User: A bacterial holo-[acyl-carrier-protein] synthase presents a site where arginines and histidines lie among hydrophobic side chains, beside a glycine-rich loop. How can a minibinder cover the greasy parts while satisfying the polar ones?

The target: MIHGIGTDIVQIERVQRSLDRHGARFAARILAASERDGFAASRDPARFLAKRFAAKEAFGKALGTGVAIPATLHAVAVDHDERGKPLYCYGTALAGFLAERGLSAHLSLTDEVDYVVAFALIEKR

The starting binder: MNIKIKGYTDEEAAPIVEEVAERVDFAVENGADALDINEILLEYPEVDDDAMNQFFAYLHEKHGFR

In silico complex, binder last:
Amino acid sequence: MIHGIGTDIVQIERVQRSLDRHGARFAARILAASERDGFAASRDPARFLAKRFAAKEAFGKALGTGVAIPATLHAVAVDHDERGKPLYCYGTALAGFLAERGLSAHLSLTDEVDYVVAFALIEKR
Amino acid sequence: MNIKIKGYTDEEAAPIVEEVAERVDFAVENGADALDINEILLEYPEVDDDAMNQFFAYLHEKHGFR
């Protein structure tokens, strides 16, 4: 059963401007701890952040809470499987919240020169 | 509104919370998205991650903001 879907589109230049204006503070507001090494190694930090931000916004919309407790920007993370496919990972509290409700989430990310699009689907068993 | 700022009493936090709430309310009413709201919140060093999460919860409850 589909619990919800969410989409988000992010203009990379908006993220670049925020990063230029606020520096590390901006990145710290978006990134989960597990994402910080990938960000530090990224050749395109604004695109990296835009992908993370879009994915987390889409998740919050799909869950129905928005980017708020339990699905905060730090509780939701993006990782990749061995083939490079993006997937959601969670802090302990959010993982428990989802498990208690039989919820599982799926992520699709795509980008162009100027934009990132994220799609989240949350299903309930 | 019961937004708490770490290290501040309710009296100390009230003027900050009221100013931020006014600005984020106005922004949402004029079509702001979450990136715009995050920009506003970053102008206030007093607003840490916990306070930020409370402001997003406030906007969701008051405006249906996502």
């Amino acid at each position: 059963m589909i619990h919800g879907i969410g989409t988000d589109i992010v203009q990379i230049e908006r993220v670049q401007r925020s990063l230029d204006r606020h520096g590390a503070r901006f990145a710290a507001r978006i990134l989960a701890a597990s994402e910080r090494d990938g960000f530090a190694a990224s050749r395109d930090p604004a695109r990296f952040l835009a992908k993370r931000f879009a994915a987390k916004e889409a998740f919050g919309k799909a869950l129905g809470t928005g980017v708020a407790i339990p699905a905060t920007l730090h509780a939701v993370a993006v990782d990749h499987d061995e083939r490079g496919k993006p997937l959601y990972c969670y802090g302990t509290a959010l993982a428990g919240f989802l498990a208690e409700r039989g919820l599982s989430a799926h992520l699709s990310l795509t980008d162009e020169v100027d934009y990132v699009v994220a799609f989240a689907l949350i299903e309930k068993r | 509104m019961n937004i708490k700022i770490k290290g501040y009493t309710d009296e100390e936090a009230a003027p900050i919370v009221e100013e931020v709430a006014e600005r984020v309310d106005f922004a949402v009413e004029n079509g702001a998205d979450a990136l715009d709201i995050n920009e506003i919140l970053l102008e206030y060093p007093e607003v840490d991650d916990d306070a930020m999460n409370q402001f997003f919860a406030y906007l969701h409850e008051k405006h249906g903001f996502r």

Advisor: Comparing ranked variants helps, with each step mutating the best design so far. All structures and outcomes are computed, and no experiment backs them.

User: If A to L at position 57 goes into the binder, is the complex more or less stable?

Advisor: More stable, by prediction, so L57 is kept. Alanine in this third-helix position only grazes target A68, whereas the longer leucine rests against it, plausibly burying more nonpolar surface.

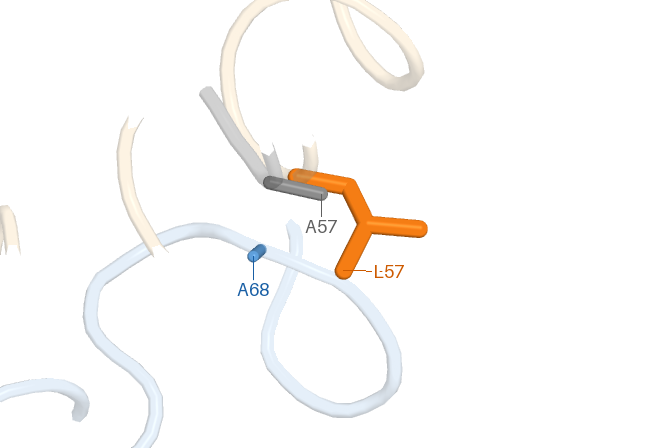
A to L at position 57 beside target A68, with the old side chain gray, the new orange and the target blue. These views use one predicted model apiece and draw its polar contacts as dashes; a bond that most other predictions lack is treated as absent in the text.

User: After L to V at position 35, does it bind more or less avidly?

Advisor: Far less avidly, the prediction suggests. From the second helix, L35 nestles against target R14, F26 and F53. With valine, no reliable binding arrangement emerges, perhaps because it fits that patch poorly.

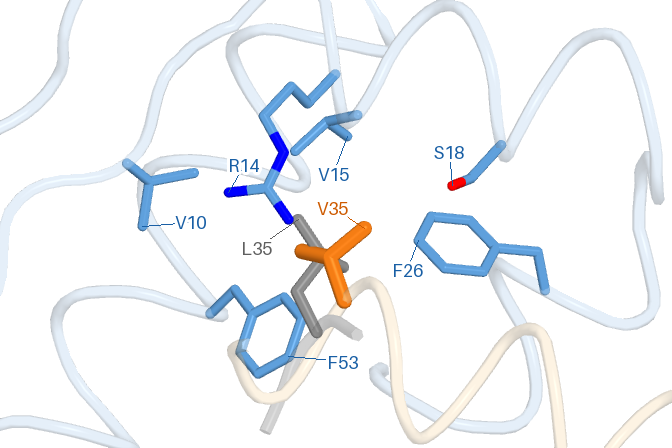
L to V at position 35 among target V10, R14, V15, S18, F26 and F53.

User: Would E to W at position 39, with R to D at position 66, make the binder better?

Advisor: Probably not; it looks far worse. Binder E39 hydrogen-bonds to target S18 and H22 and pairs with R21, while tryptophan merely leans on R21 and H22. At the binder's tail, D66 replaces glancing contacts with packing against target K61 and a backbone bond to V67. The lost polar bonds may matter, but neither mutation is isolated.

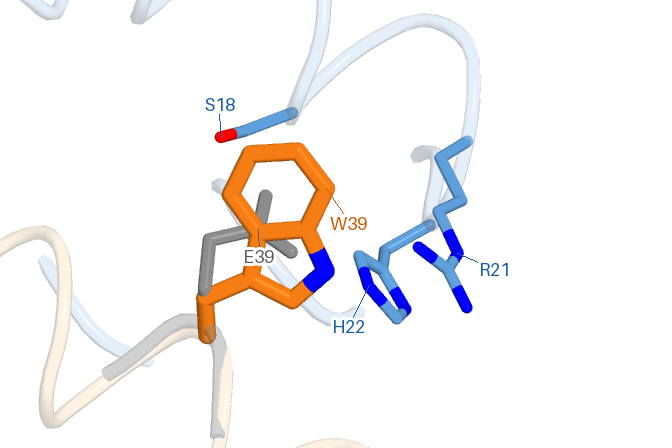
E to W at position 39 near target S18, R21 and H22.

User: With L to I at position 35, is the complex more or less stable?

Advisor: Much less stable, as modelled. Isoleucine retains target R14 and F53 but loses F26, although binder R66 gains contact with target K61. Since the two side chains are isomers, shape seems to matter beyond greasiness.

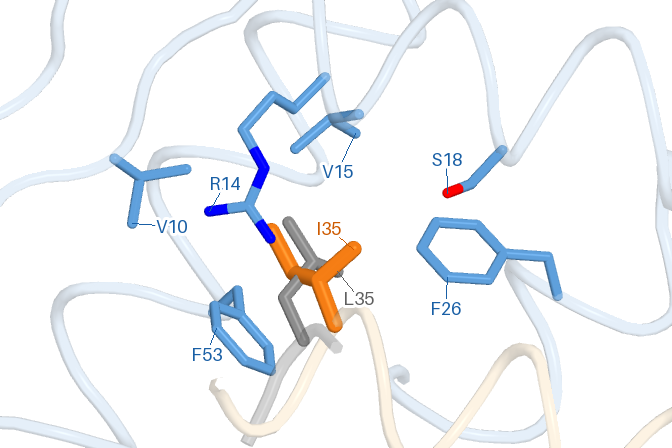
L to I at position 35 among target V10, R14, V15, S18, F26 and F53.

User: After E to N at position 39 and R to Q at position 66, is binding more or less avid?

Advisor: More avid, by prediction, and both carry forward. Binder N39 keeps the hydrogen bond to target S18, giving up H22 and R21. Where arginine only skims the target, Q66 bonds to the target's G64 backbone and lies against its G66. A neutral amide may suit that exposed backbone, though the credit belongs to the pair.

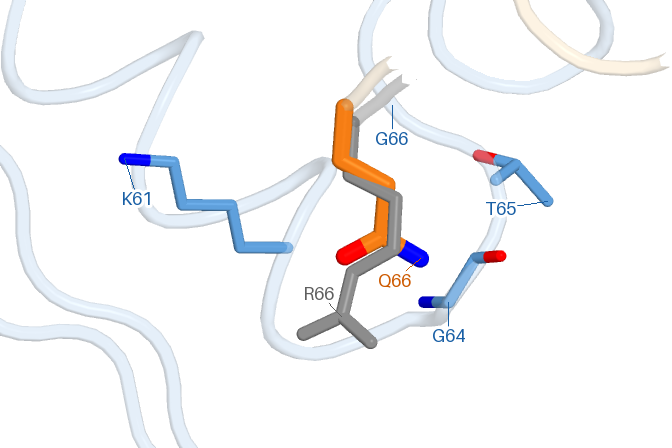
R to Q at position 66 beside target K61, G64, T65 and G66.

User: Would D to W at position 48 improve the binder?

Advisor: Probably, yes, and W48 joins the best design so far. The loop aspartate hardly reaches target R29, whereas tryptophan spreads over R25, A28 and R29. Arginine's flat head and hydrocarbon stem make good partners for an aromatic ring, which may explain the gain. Binder N38, N39 and D49 also gain hydrogen bonds to target R29, H22 and H74, respectively, while some other contacts with R29 and F53 lapse.

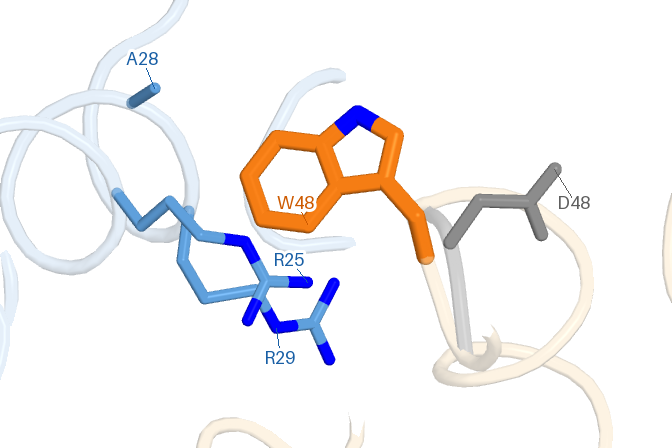
D to W at position 48 beside target R25, A28 and R29.

User: If N to L at position 38 goes in, does stability rise or fall?

Advisor: It is predicted to fall. Leucine in this second-helix position reaches target F26 and I30 but forfeits asparagine's hydrogen bond to R29. Binder V47 and D49 lose hydrogen bonds too, so the added packing apparently fails to repay the polar losses.

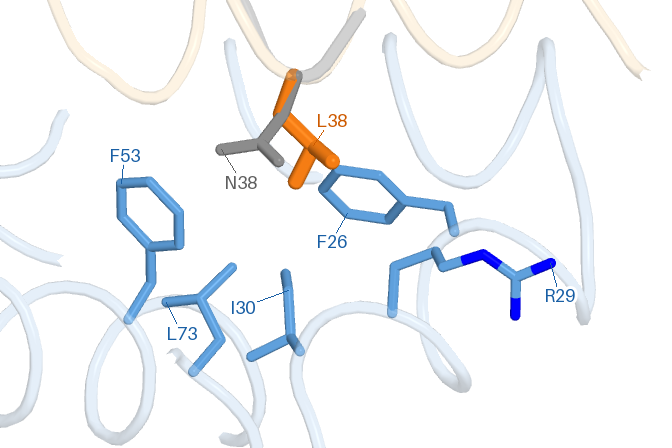
N to L at position 38 among target F26, R29, I30, F53 and L73.

User: After L to H at position 35 and D to Q at position 36, does it bind more or less avidly?

Advisor: Far less avidly in the prediction, which finds no convincing placement. Histidine puts a polar ring where leucine meets the target's phenylalanines, and glutamine cannot make aspartate's salt bridge to target R14. Either could be responsible.

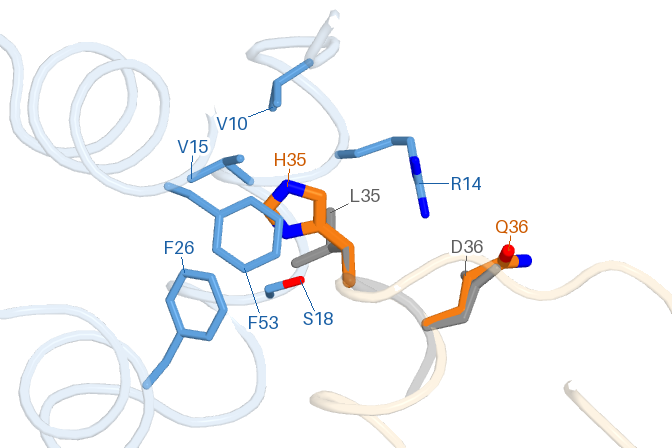
L to H at position 35 and D to Q at position 36, laid onto the earlier pose, with target V10, R14, V15, S18, F26 and F53.

User: Would F to I at position 56 make it better?

Advisor: Probably not; it looks unchanged, so F56 stays. This third-helix phenylalanine brushes target R29, V67 and A68. Isoleucine settles against A68, and binder A34 gains target F53 and E57, yet these contacts bring no evident benefit.

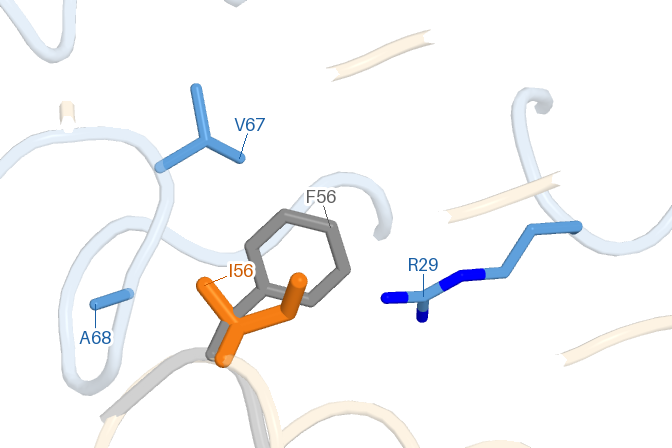
F to I at position 56 near target R29, V67 and A68.

User: With N to L at position 38 and D to Q at position 49, is the complex more or less stable?

Advisor: Much less stable, as computed. Binder L38 sits against target F26, R29 and I30 without the hydrogen bond, and loop residue 49 loses its bond to target H74. Binder N53 also stops bonding to target R29, suggesting a broader weakening of the polar network.

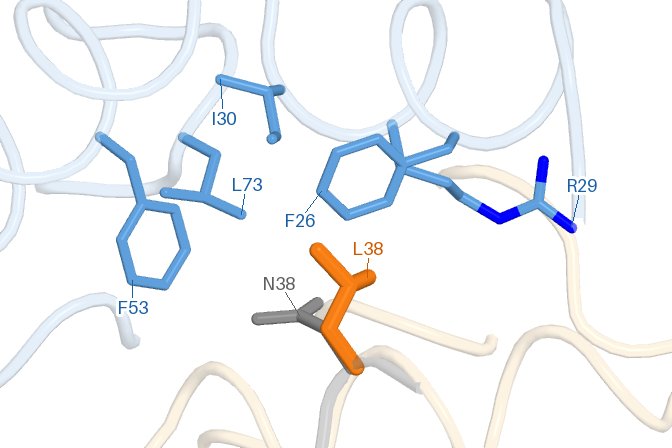
N to L at position 38 with target F26, R29, I30, F53 and L73.

User: After A to P at position 34 alongside N to L at position 38, is binding more or less avid?

Advisor: Far less avid, by prediction. Early in the second helix, proline presses on target F53 and E57, which alanine scarcely meets, while leucine again trades the R29 bond for packing. Every variant carrying L38 fares worse, though proline's own share is unknown.

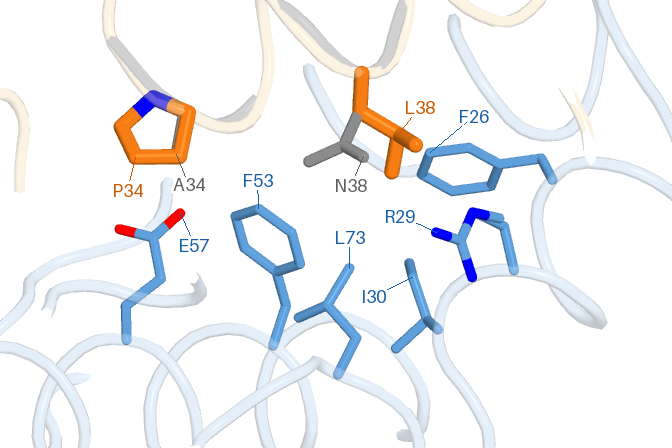
A to P at position 34 and N to L at position 38 near target F26, R29, I30, F53, E57 and L73.

User: Would L to E at position 35 plus L to D at position 42 help?

Advisor: Probably not; it looks far worse, with no dependable bound structure. Binder L42 normally lies against target H22, R25 and F26, sharing that last ring with binder L35. Burying carboxylates there is presumably costly, even with arginines nearby.

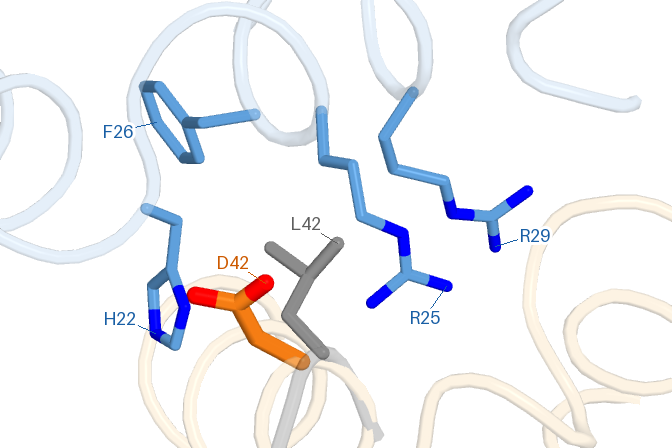
L to D at position 42, laid onto the earlier pose, with target H22, R25, F26 and R29.

User: If L to I at position 42 and Y to R at position 44 go in, is the complex more or less stable?

Advisor: Less stable, as modelled. Isoleucine keeps target H22 and F26 and adds R29, but loses the packing and backbone bond with R25. In the binder's loop, tyrosine grazes target R25, while arginine finds no lasting partner. A looser hold on R25 may be the cost.

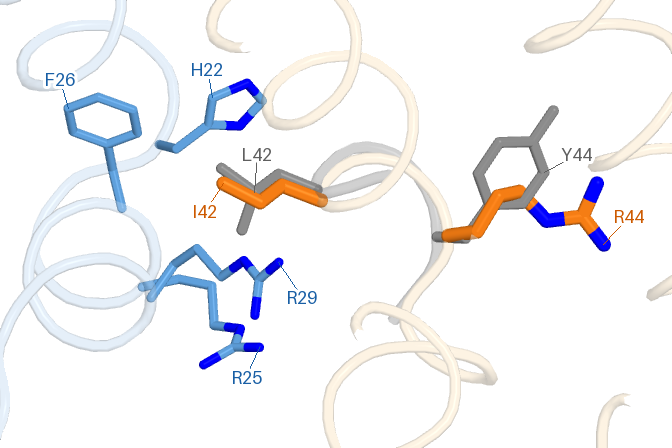
L to I at position 42 and Y to R at position 44 near target H22, R25, F26 and R29.

User: After D to G at position 33 and L to A at position 35, does it bind more or less avidly?

Advisor: Far less avidly, the prediction suggests, and its placement is uncertain. Glycine removes a loop salt bridge to target R14, and alanine is probably too small to cover F26 and F53. This step cannot separate those effects.

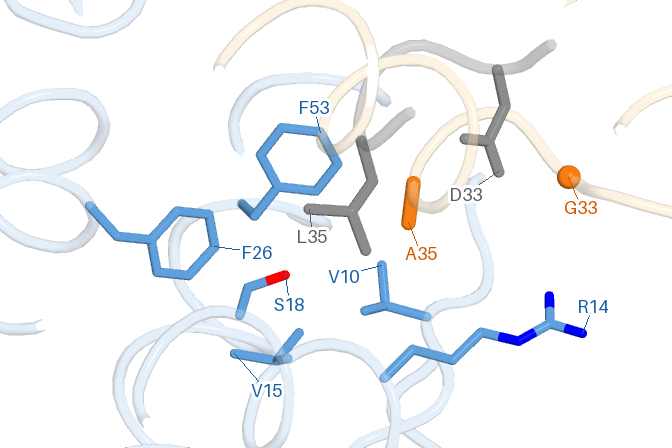
D to G at position 33 and L to A at position 35 with target V10, R14, V15, S18, F26 and F53.

User: Would E to K at position 43 with Q to W at position 66 be an improvement?

Advisor: Probably not; it looks much worse. Lysine turns a salt bridge with target R21 into a likely repulsion. Tryptophan covers target K61, G64 and G66 but lacks glutamine's bond to the G64 backbone. Backbone bonds to target R25 also disappear.

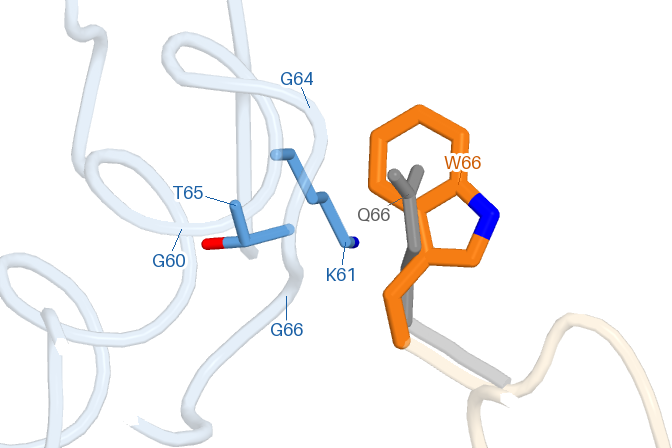
Q to W at position 66 beside target G60, K61, G64, T65 and G66.

User: With M to Q at position 52 and F to W at position 56, does stability rise or fall?

Advisor: It is expected to fall sharply. Glutamine adds a hydrogen bond to target R29, where methionine only packs, and tryptophan meets V67 and A68 more fully. However, binder N38, N39 and E43 lose their polar links to target R29, H22 and R21. The third helix may gain at the second's expense.

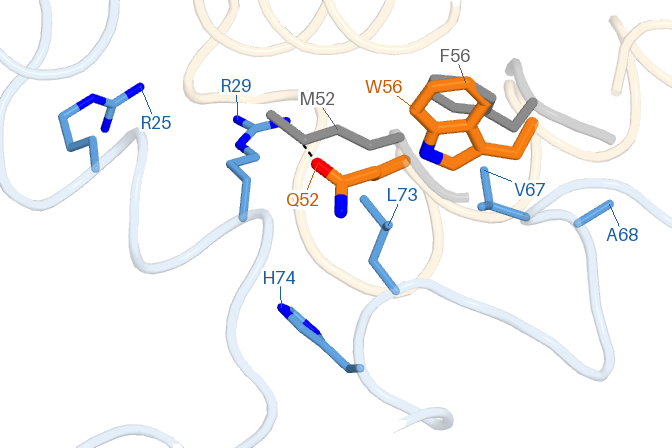
M to Q at position 52 and F to W at position 56 among target R25, R29, V67, A68, L73 and H74.

User: After L to T at position 42, is binding more or less avid?

Advisor: Far less avid, by prediction. Threonine keeps leucine's partners and even hydrogen-bonds to target R29, so its own contacts don't explain the drop. It may bury less surface, and binder N38, N39 and V47 lose hydrogen bonds.

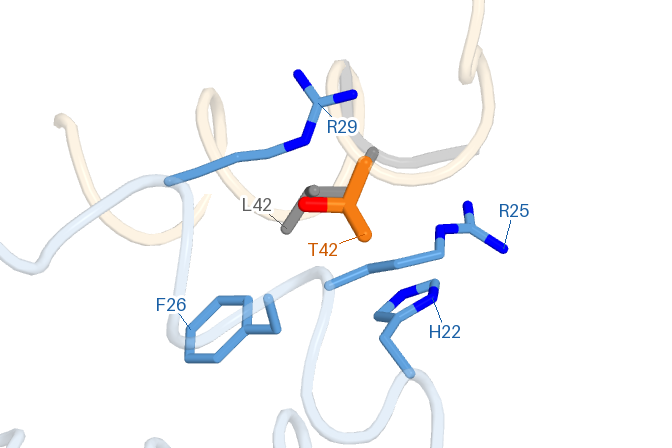
L to T at position 42 with target H22, R25, F26 and R29.

User: Would Y to E at position 44 make the binder better?

Advisor: Probably not; it looks worse. Both side chains only skim target R25. Binder W48 loses contact with target R29, hinting at an indirect effect, but the cause is unclear.

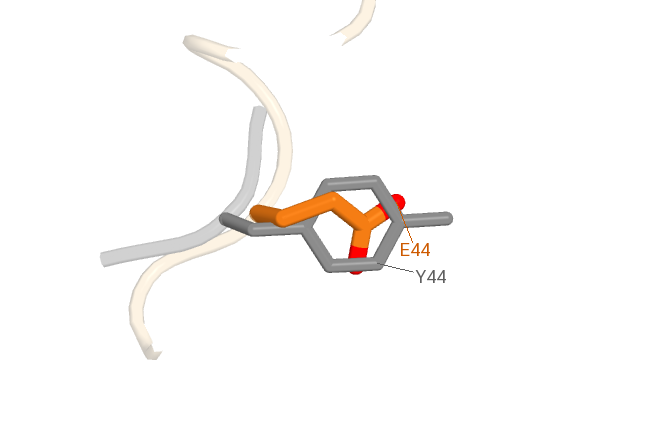
Y to E at position 44, with no target residue near enough to draw.

User: Which design ranks best overall?

Advisor: The one combining N39, W48, L57 and Q66, which ranks far above the start and has a confidently predicted interface: MNIKIKGYTDEEAAPIVEEVAERVDFAVENGADALDINNILLEYPEVWDDAMNQFFLYLHEKHGFQ

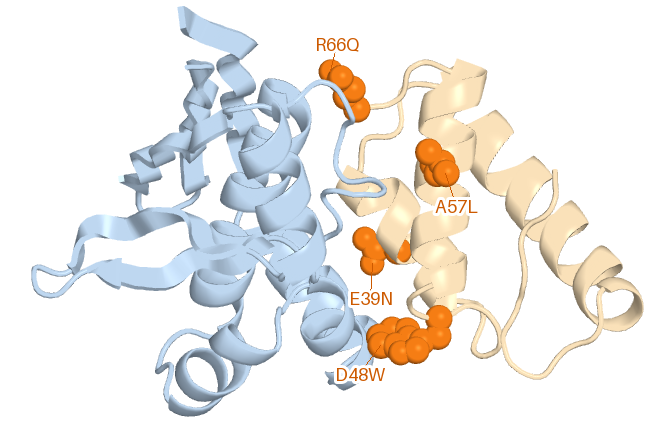
The final complex, with the target pale blue, the binder pale orange and side chains differing from the start as orange spheres.

User: What does this target want from a binder?

Advisor: The predictions favor leucines at binder positions 35 and 42 around target F26, and tryptophan at 48 across target R25, A28 and R29. Leucine also beats alanine at 57, although its contact with target A68 comes and goes.

Around that core, they favor acids at binder positions 33 and 36 for target R14, at 43 for R21 and at 49 for H74. Amides suit binder positions 38 and 53 for target R29, 39 for S18 and H22, and 66 for the G64 backbone.

They disfavor smaller, beta-branched or polar replacements for the core leucines, positive charge facing target R21, and extra packing that sacrifices the surrounding hydrogen bonds.